# Designing an antibody Fv against a DUF2442 protein

The target is a DUF2442 domain-containing protein from Clostridium perfringens.

Target sequence: MSHIFLGVAPLDGYLLKFYLNSGGFALLDMKPFLEQGDFIILKDLKLFKTVKLDELQGIEWDSVNLSLSRDTIIANMY

Starting Fv, with heavy chain (HC) and light chain (LC) each numbered sequentially: VH: QVQLQQSGAELMKPGASVKISCKSTGYTFTSYSMEWIKQRPGHGLEWIGEIYPGDGDTNYNEKFKGKATFTADTSSNTAYMQLSSLTFEDSAVYYCARGHRRYSDGASLYWGQGTSVTVSS VL: DIVMTQSPSSLSASLGGRVTITCKASQDISDKLGWYQHRPGKGPRLLIHYASILAPGIPSRFSGGGSGRDYSFNISNLEPEDIATYYCLQWYSRRTFGGGTKLEIK

Predicted complex (target, then binder):
Amino acid sequence: MSHIFLGVAPLDGYLLKFYLNSGGFALLDMKPFLEQGDFIILKDLKLFKTVKLDELQGIEWDSVNLSLSRDTIIANMY
Amino acid sequence: QVQLQQSGAELMKPGASVKISCKSTGYTFTSYSMEWIKQRPGHGLEWIGEIYPGDGDTNYNEKFKGKATFTADTSSNTAYMQLSSLTFEDSAVYYCARGHRRYSDGASLYWGQGTSVTVSS
Amino acid sequence: DIVMTQSPSSLSASLGGRVTITCKASQDISDKLGWYQHRPGKGPRLLIHYASILAPGIPSRFSGGGSGRDYSFNISNLEPEDIATYYCLQWYSRRTFGGGTKLEIK
């Protein structure tokens, strides 16, 4: 079954918590992504914490024009 | 609140050029690509290509290279498609659609209302 | 280019009924597939993205499935507003639409 994300919350240690329609949650460790060019700016916690779901089950940091697709989240979450 | 408003219908002669506009409101114009799609009656939908107004990068379907040219004006949040050397096969409804952000993908959620181009002698 | 073979090209069904439309891709597209509804005089409306995920505001009587090269789209409890042409779209490499399916309700 496909996971439907109901929300996303930033946690300490550059983790993202995804709330699932199943009632549980999943985690995404953003640290590997923060070593990649444009994503380095998200090491600033004020920017990191602005994360939200986008309209198509991905996430975005709108103020810095960054995003991750649903496909990338699903492939890397645990 | 995202809206894409396209310019009005065009009646053109073969050999002419036409420029269609797509004005965006309700989102940051430079954060998303803008796509263009052709719809001929009886032929379905065809992707023409896209422009990323933030840096001006373009990607064209090979079938439309030399036919379509994309530009964008970030001061007016307006994307443009010019069709050159018009033929009867260019008669269609043309749509703009908001594409995706950098590092994202997916289908386009927001579309313009369409611009009818009719090419006749 | 990735070719999307959509079937059937047209179909007719009764109100309250169920229909199935399919798309076959010329290569594996890793669920990078959407389904659009296109009514005359309006812009296309996204119904399904990533093969099976409902777009915002789309009722659950629309559904999608499949993987790899073979994808399906279903409408249950057909309503008069469902009279439209339906298209699949892949975005694995550039963007390619299926040929479309014209749905009529009798």

Nothing here was measured: every structure and every effect on binding comes from a structure prediction model.

## CDR-H3 and the light-chain loops

The model's output for HC Gly106Ser is greatly improved binding to the target. The glycine, in CDR-H3, has no steady contact, and serine only grazes target Leu56. Nearby, HC Ser104 now rests against target Ser69, while LC Lys32 gains packing and LC Tyr50 a hydrogen bond with target Asp71. Serine allows fewer backbone conformations than glycine, so it may steady the loop and help its neighbours settle. This candidate becomes the current lead.

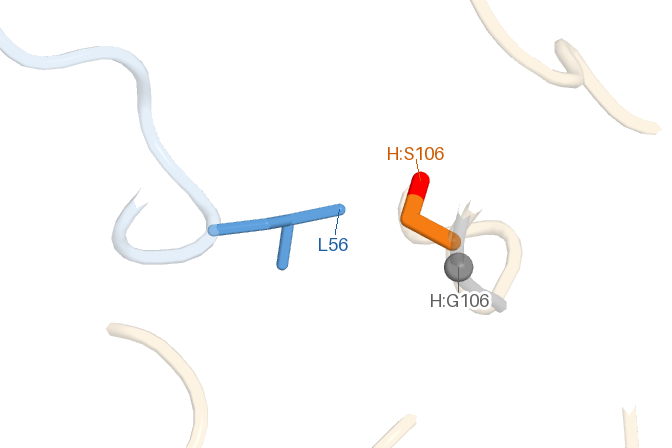
HC Gly106Ser beside target Leu56, with the old side chain in gray, the new one in orange and target residues in blue. The close-ups each come from a single predicted structure, whose polar contacts are dashed; some don't hold up in repeat predictions, and the text doesn't count them.

Once HC Ser108Leu + LC Asp31Pro + LC Tyr92Lys is introduced, the predicted interaction strengthens. HC 108 and LC 92 have no steady target contact before or after. In CDR-L1, Pro31 packs against target Asp71, which the old aspartate did not, and removing a negative charge near that acid plausibly helps. The gain comes even though HC Arg98 loses its salt bridge to target Glu55 and HC Asp105 draws near the like-charged Asp71. No single swap can take the credit, and all three join the lead.

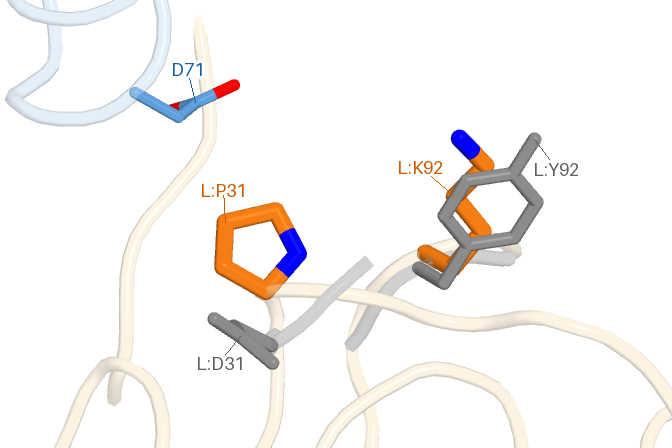
LC Asp31Pro and LC Tyr92Lys, shown with target Asp71.

It would seem that LC Ser52Asn leaves affinity about where it was. Serine at this CDR-L2 position hydrogen-bonds to target Ser2, and so does asparagine. Either small polar side chain apparently serves, and the lead keeps serine.

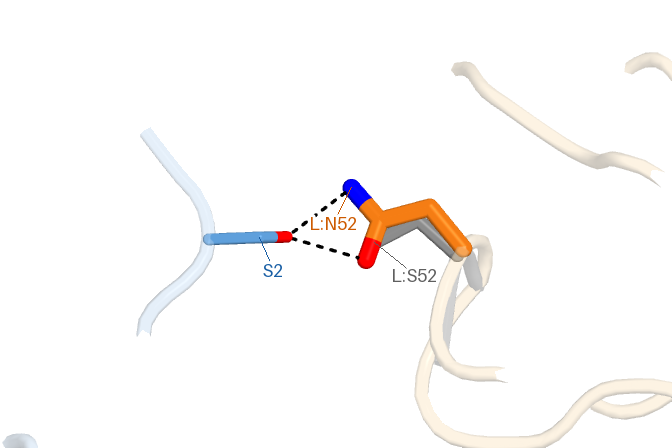
LC Ser52Asn next to target Ser2.

## CDR-H3 beside target Leu56

Relative to the current lead, HC Ser33Trp + HC Ser106Gly + HC Leu108Ser seems to strongly disfavor complex formation. Positions 33 and 108 make no steady contact with either side chain, while glycine at 106 gives up the light touch on target Leu56. HC Arg101 also stops packing on target Leu66. New hydrogen bonds from HC Ser31 and HC Tyr52 to target Asn65 do not rescue the candidate. With two earlier swaps undone and a tryptophan added, the cause is ambiguous, and the lead stands.

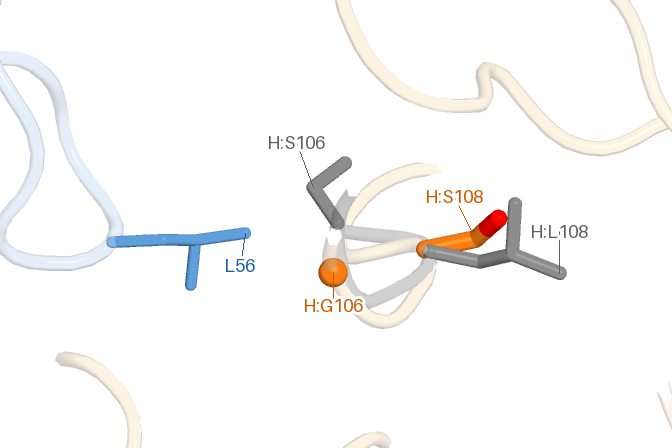
HC Ser106Gly and HC Leu108Ser, shown with target Leu56.

Assuming the binder acquires HC Ser106Gly alone, the complex is expected to be much less stable. Besides the graze on target Leu56, it loses HC Arg101's packing on target Leu66 and LC Lys32's salt bridge to target Asp71, although HC Arg102 finds one with target Asp38. Position 106 has now been changed in both directions, with serine preferred each time. Such scattered effects suggest that it shapes the loop, and it stays in the lead.

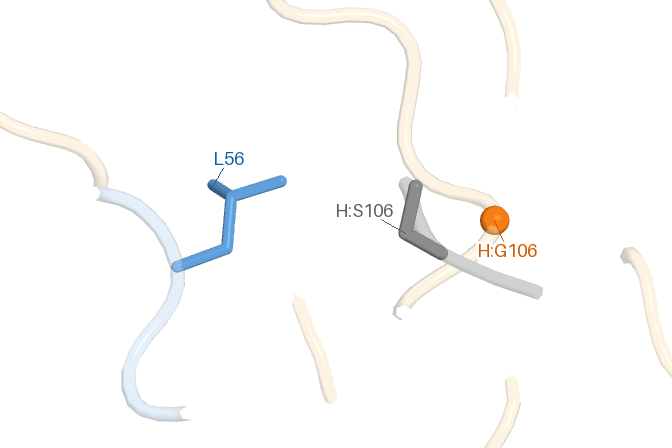
HC Ser106Gly near target Leu56.

## CDR-H3 and CDR-H1 along target Glu60 to Asp71

For HC Arg101His + LC Pro31Asp + LC Ala51Ser, the model reports severely impaired binding. HC Arg101 forms salt bridges with target Glu60 and Asp62, hydrogen-bonds to Asn65 and packs on Asn65 and Leu66. Histidine, shorter and mostly neutral, stays against Asn65 to Ser67 but makes neither salt bridge. LC Asp31 loses the proline's packing on target Asp71, and LC 51 remains out of contact. Lost charge pairing is a likely contributor, and none of the swaps is kept.

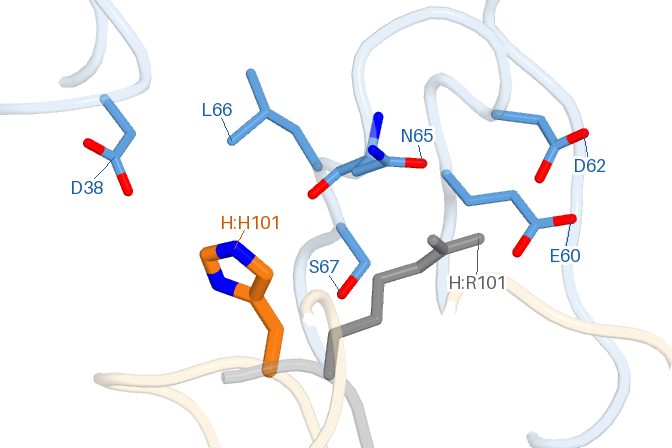
HC Arg101His among target Asp38, Glu60, Asp62, Asn65, Leu66 and Ser67.

With HC Arg101Asn + HC Asp105Lys in place, the modelled interaction weakens sharply. The asparagine hydrogen-bonds to target Ser67 but no longer engages Glu60 or Asp62. Lysine at 105 removes a like-charge pairing with target Asp71, yet only brushes it and Ser69, and LC Pro31 slips off Asp71. Any relief from repulsion appears too small to offset losing the arginine, so the lead is unchanged.

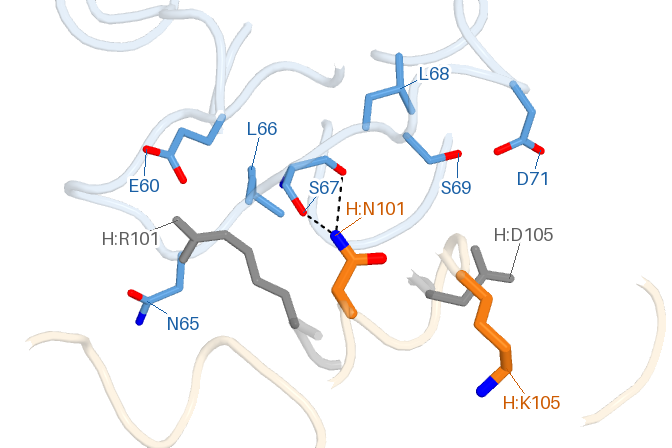
HC Arg101Asn and HC Asp105Lys with target Glu60, Asn65 to Ser69 and Asp71.

HC Tyr103Asp + LC Pro31Gly would seem to leave affinity much lower. The CDR-H3 tyrosine only skims target Asp38, but aspartate puts a negative charge beside that acid. LC Gly31 meanwhile loses proline's packing on target Asp71, along with its backbone rigidity. Either change could hurt, and both are dropped.

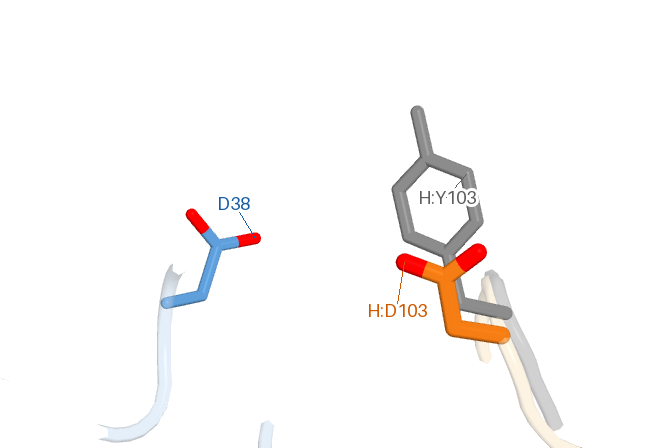
HC Tyr103Asp facing target Asp38.

Compared with the current lead, HC Thr30Val + HC Ser104Met + HC Leu109Met appears to disfavor the complex heavily. Valine in CDR-H1 loses a faint contact with target Asn65. Methionine at 104 packs along target Ser67 to Ser69, where serine made only glancing contact, and methionine at 109 covers target Glu55 and Leu56 as leucine did. LC Pro31 loses its contact with target Asp71. These contacts do not readily explain so large a drop, and the candidate is set aside.

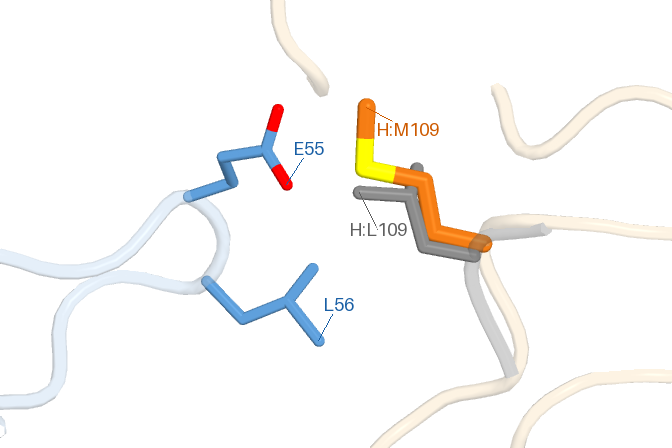
HC Leu109Met against target Glu55 and Leu56.

If the binder takes on HC Ser31Ala + HC Tyr32Thr + HC Ala107Gly, the predicted complex is far less stable. The slight contacts of HC 31 with target Asn65 and HC 107 with target Leu56 survive. However, the CDR-H1 tyrosine's hydrogen bond to target Glu60 disappears, presumably because threonine is too short, and HC Arg101 leaves target Leu66. A new glycine may also loosen CDR-H3. The lead keeps all three original residues.

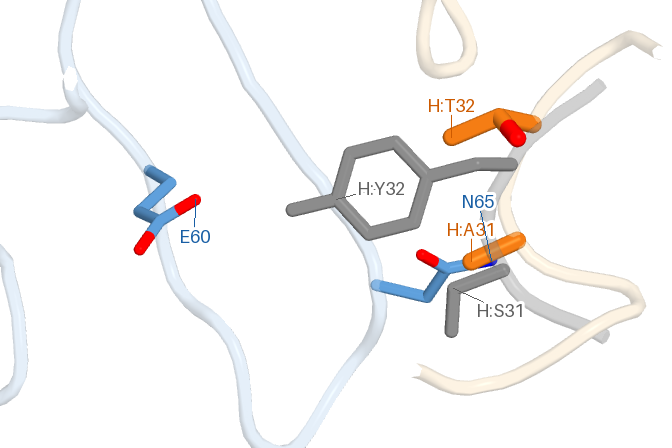
HC Ser31Ala and HC Tyr32Thr with target Glu60 and Asn65.

## Around target Glu55 and the N-terminus

The model's output for HC Tyr110Lys + LC Ser52Leu is impaired binding. HC Tyr110, at the end of CDR-H3, packs on target Glu55 and hydrogen-bonds to it. Lysine offers the complementary charge but hardly reaches the glutamate. LC Leu52 replaces the hydrogen bond to target Ser2 with packing alone. Both sites lose a directional polar contact, which may account for the decline, and neither swap is kept.

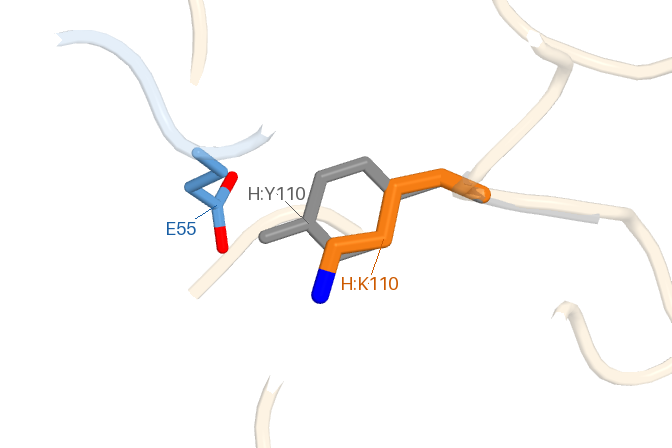
HC Tyr110Lys beside target Glu55.

Once HC Ser31Asn + LC Ile53Gln is introduced, the computed interaction weakens greatly. Where serine only brushed target Asn65, asparagine packs on it and hydrogen-bonds to Asp62, but HC Arg101 loses its own bond to Asn65 and its packing on Leu66. In CDR-L2, glutamine keeps isoleucine's contact with target Arg70 and loses the one with Ile4, while LC His49 comes off target Gln57. New polar contacts apparently cannot make up for the disturbed ones, and the lead holds.

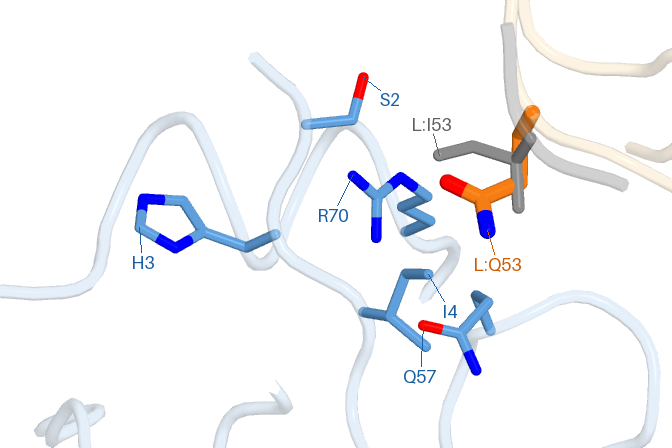
LC Ile53Gln with target Ser2, His3, Ile4, Gln57 and Arg70.

It would seem that HC Leu109Gly leaves affinity far lower. Leucine lies against target Glu55 and Leu56; with glycine, the model cannot place the binder reliably, so no new contacts can be read. Removing the side chain probably costs both packing and support for the base of CDR-H3. Leucine stays.

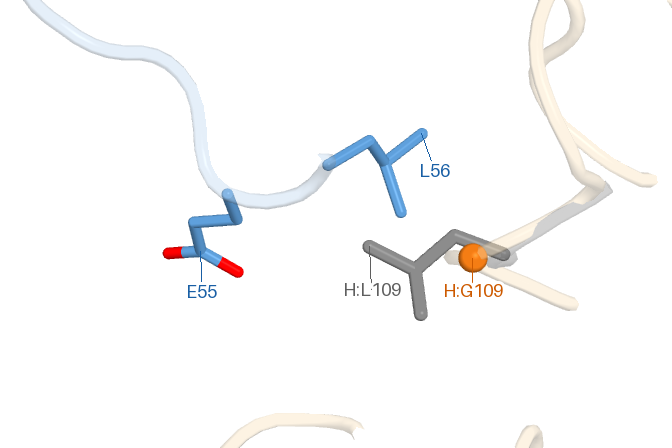
HC Leu109Gly at target Glu55 and Leu56.

Relative to the current lead, HC Arg101Tyr + HC Ser104Tyr + HC Leu109Val seems to strongly disfavor complex formation. Again the binder's placement is too uncertain to interpret. The candidate removes the charge that pairs with target Glu60 and Asp62, adds bulk near Ser67 and Ser69, and shortens the side chain on Glu55 and Leu56. Any of these could matter, and none is carried forward.

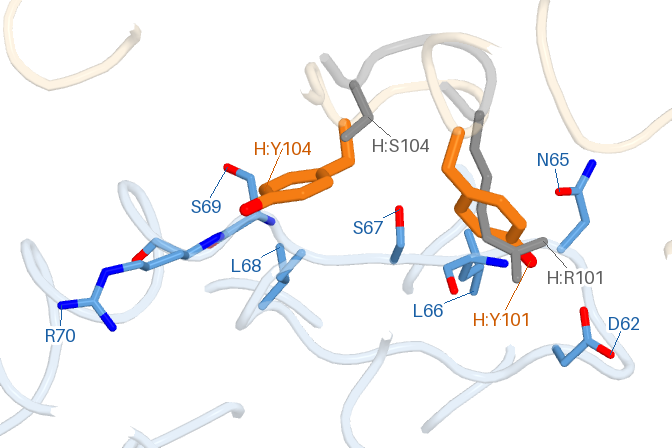
HC Arg101Tyr and HC Ser104Tyr, laid onto the earlier design's pose, with target Asp62 and Asn65 to Arg70.

Assuming the binder acquires HC Leu109Ser, the complex is predicted to be much less stable. Serine hydrogen-bonds to target Glu55 and still packs on it, but loses Leu56. HC Tyr110 gives up its own bond to Glu55, although HC Arg98 regains its salt bridge there. Together with the glycine result, this suggests that position 109 needs leucine's nonpolar bulk more than a hydrogen bond, and the lead retains it.

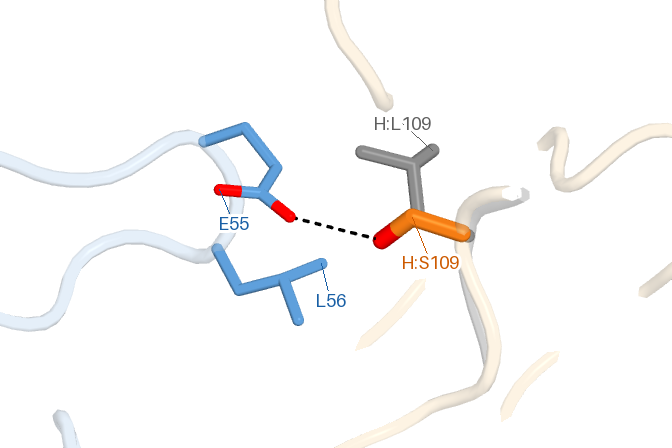
HC Leu109Ser next to target Glu55 and Leu56.

## CDR-L2 and the heavy-chain loops

For LC Tyr50His + LC Ser52Asn, the model reports improved binding. Like tyrosine, histidine packs on Arg70 and Asp71 in a target helix and hydrogen-bonds to Asp71, while asparagine preserves the bond to target Ser2. The unchanged contacts do not explain the gain. Since LC Ser52Asn alone was neutral, the histidine or the combination is the likely source, perhaps because a smaller ring fits better. Both swaps enter the lead.

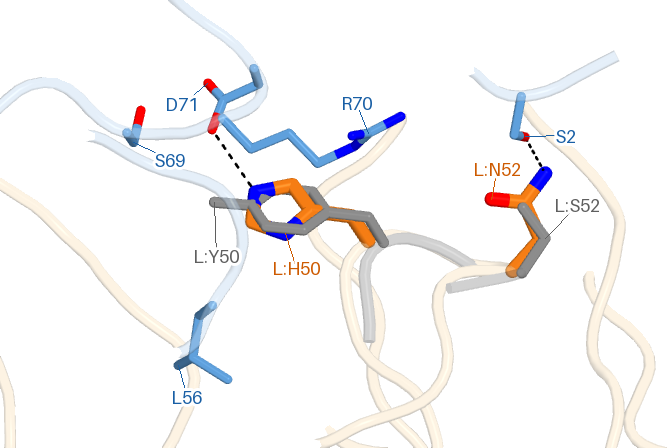
LC Tyr50His and LC Ser52Asn with target Ser2, Leu56, Ser69, Arg70 and Asp71.

With HC Ser31His + HC Arg101Tyr + HC Ser104Arg introduced, the predicted interaction weakens drastically. The histidine, unlike serine, hydrogen-bonds to target Asp62. The arginine at 104 turns a light touch on target Ser67 into packing on Phe39, Ser67 and Leu68. Tyrosine at 101 reaches target Glu60 and Asp62, but with hydrogen bonds in place of salt bridges. The extra contacts may not repay the lost charge pairing, and the lead is unchanged.

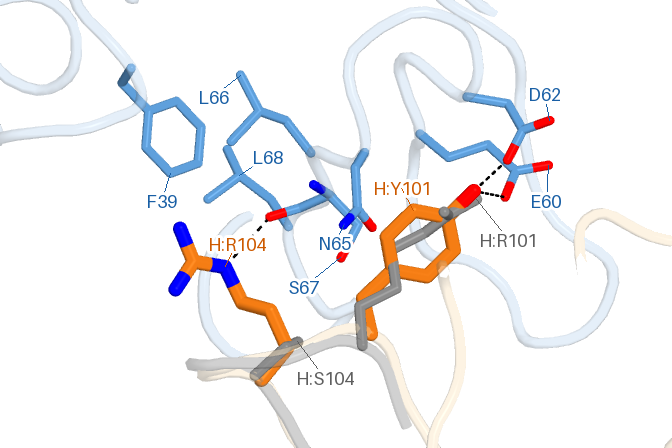
HC Arg101Tyr and HC Ser104Arg with target Phe39, Glu60, Asp62 and Asn65 to Leu68.

## The interface as a whole

The best design carries HC Gly106Ser + HC Ser108Leu + LC Asp31Pro + LC Tyr50His + LC Ser52Asn + LC Tyr92Lys. It is predicted to bind far better than the starting Fv, with a confidently modelled interface.

Its sequence: VH: QVQLQQSGAELMKPGASVKISCKSTGYTFTSYSMEWIKQRPGHGLEWIGEIYPGDGDTNYNEKFKGKATFTADTSSNTAYMQLSSLTFEDSAVYYCARGHRRYSDSALLYWGQGTSVTVSS VL: DIVMTQSPSSLSASLGGRVTITCKASQDISPKLGWYQHRPGKGPRLLIHHANILAPGIPSRFSGGGSGRDYSFNISNLEPEDIATYYCLQWKSRRTFGGGTKLEIK

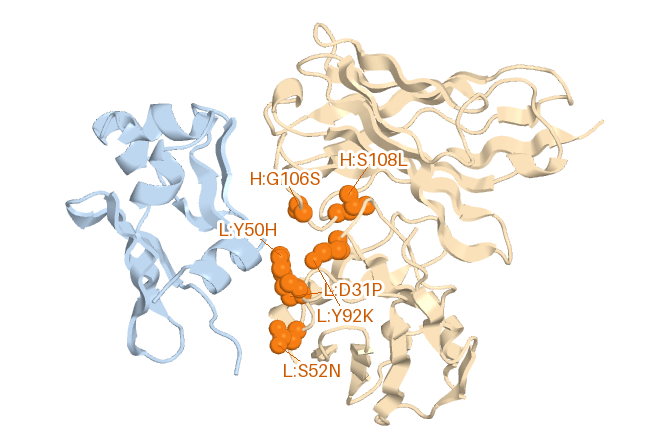
The final complex, with the target in pale blue, the binder in pale orange and side chains that differ from the start as orange spheres.

The predictions favor a binder that meets the target's acidic side chains with well-placed partners. Arginine at HC 101 pairs with target Glu60 and Asp62; every candidate replacing it fared much worse, though each carried other swaps. Target Glu55 takes a salt bridge from HC Arg98 and a hydrogen bond from HC Tyr110. Target Asp71 is met by a positive charge at LC 32, a hydrogen-bonding ring at LC 50 and proline at LC 31.

Around those pairs, the predictions favor leucine at HC 109 against target Glu55 and Leu56, isoleucine at LC 53 against target Ile4 and Arg70, and a small polar residue at LC 52 for target Ser2. Serine at HC 106 is strongly preferred to glycine despite scarcely touching the target.

The clearest things to avoid are glycine at HC 106 and glycine or serine at HC 109. Combined swaps also caution against acids near target Asp38 or Asp71, bulky residues at HC 104, and new contacts that come at the expense of established salt bridges or packing.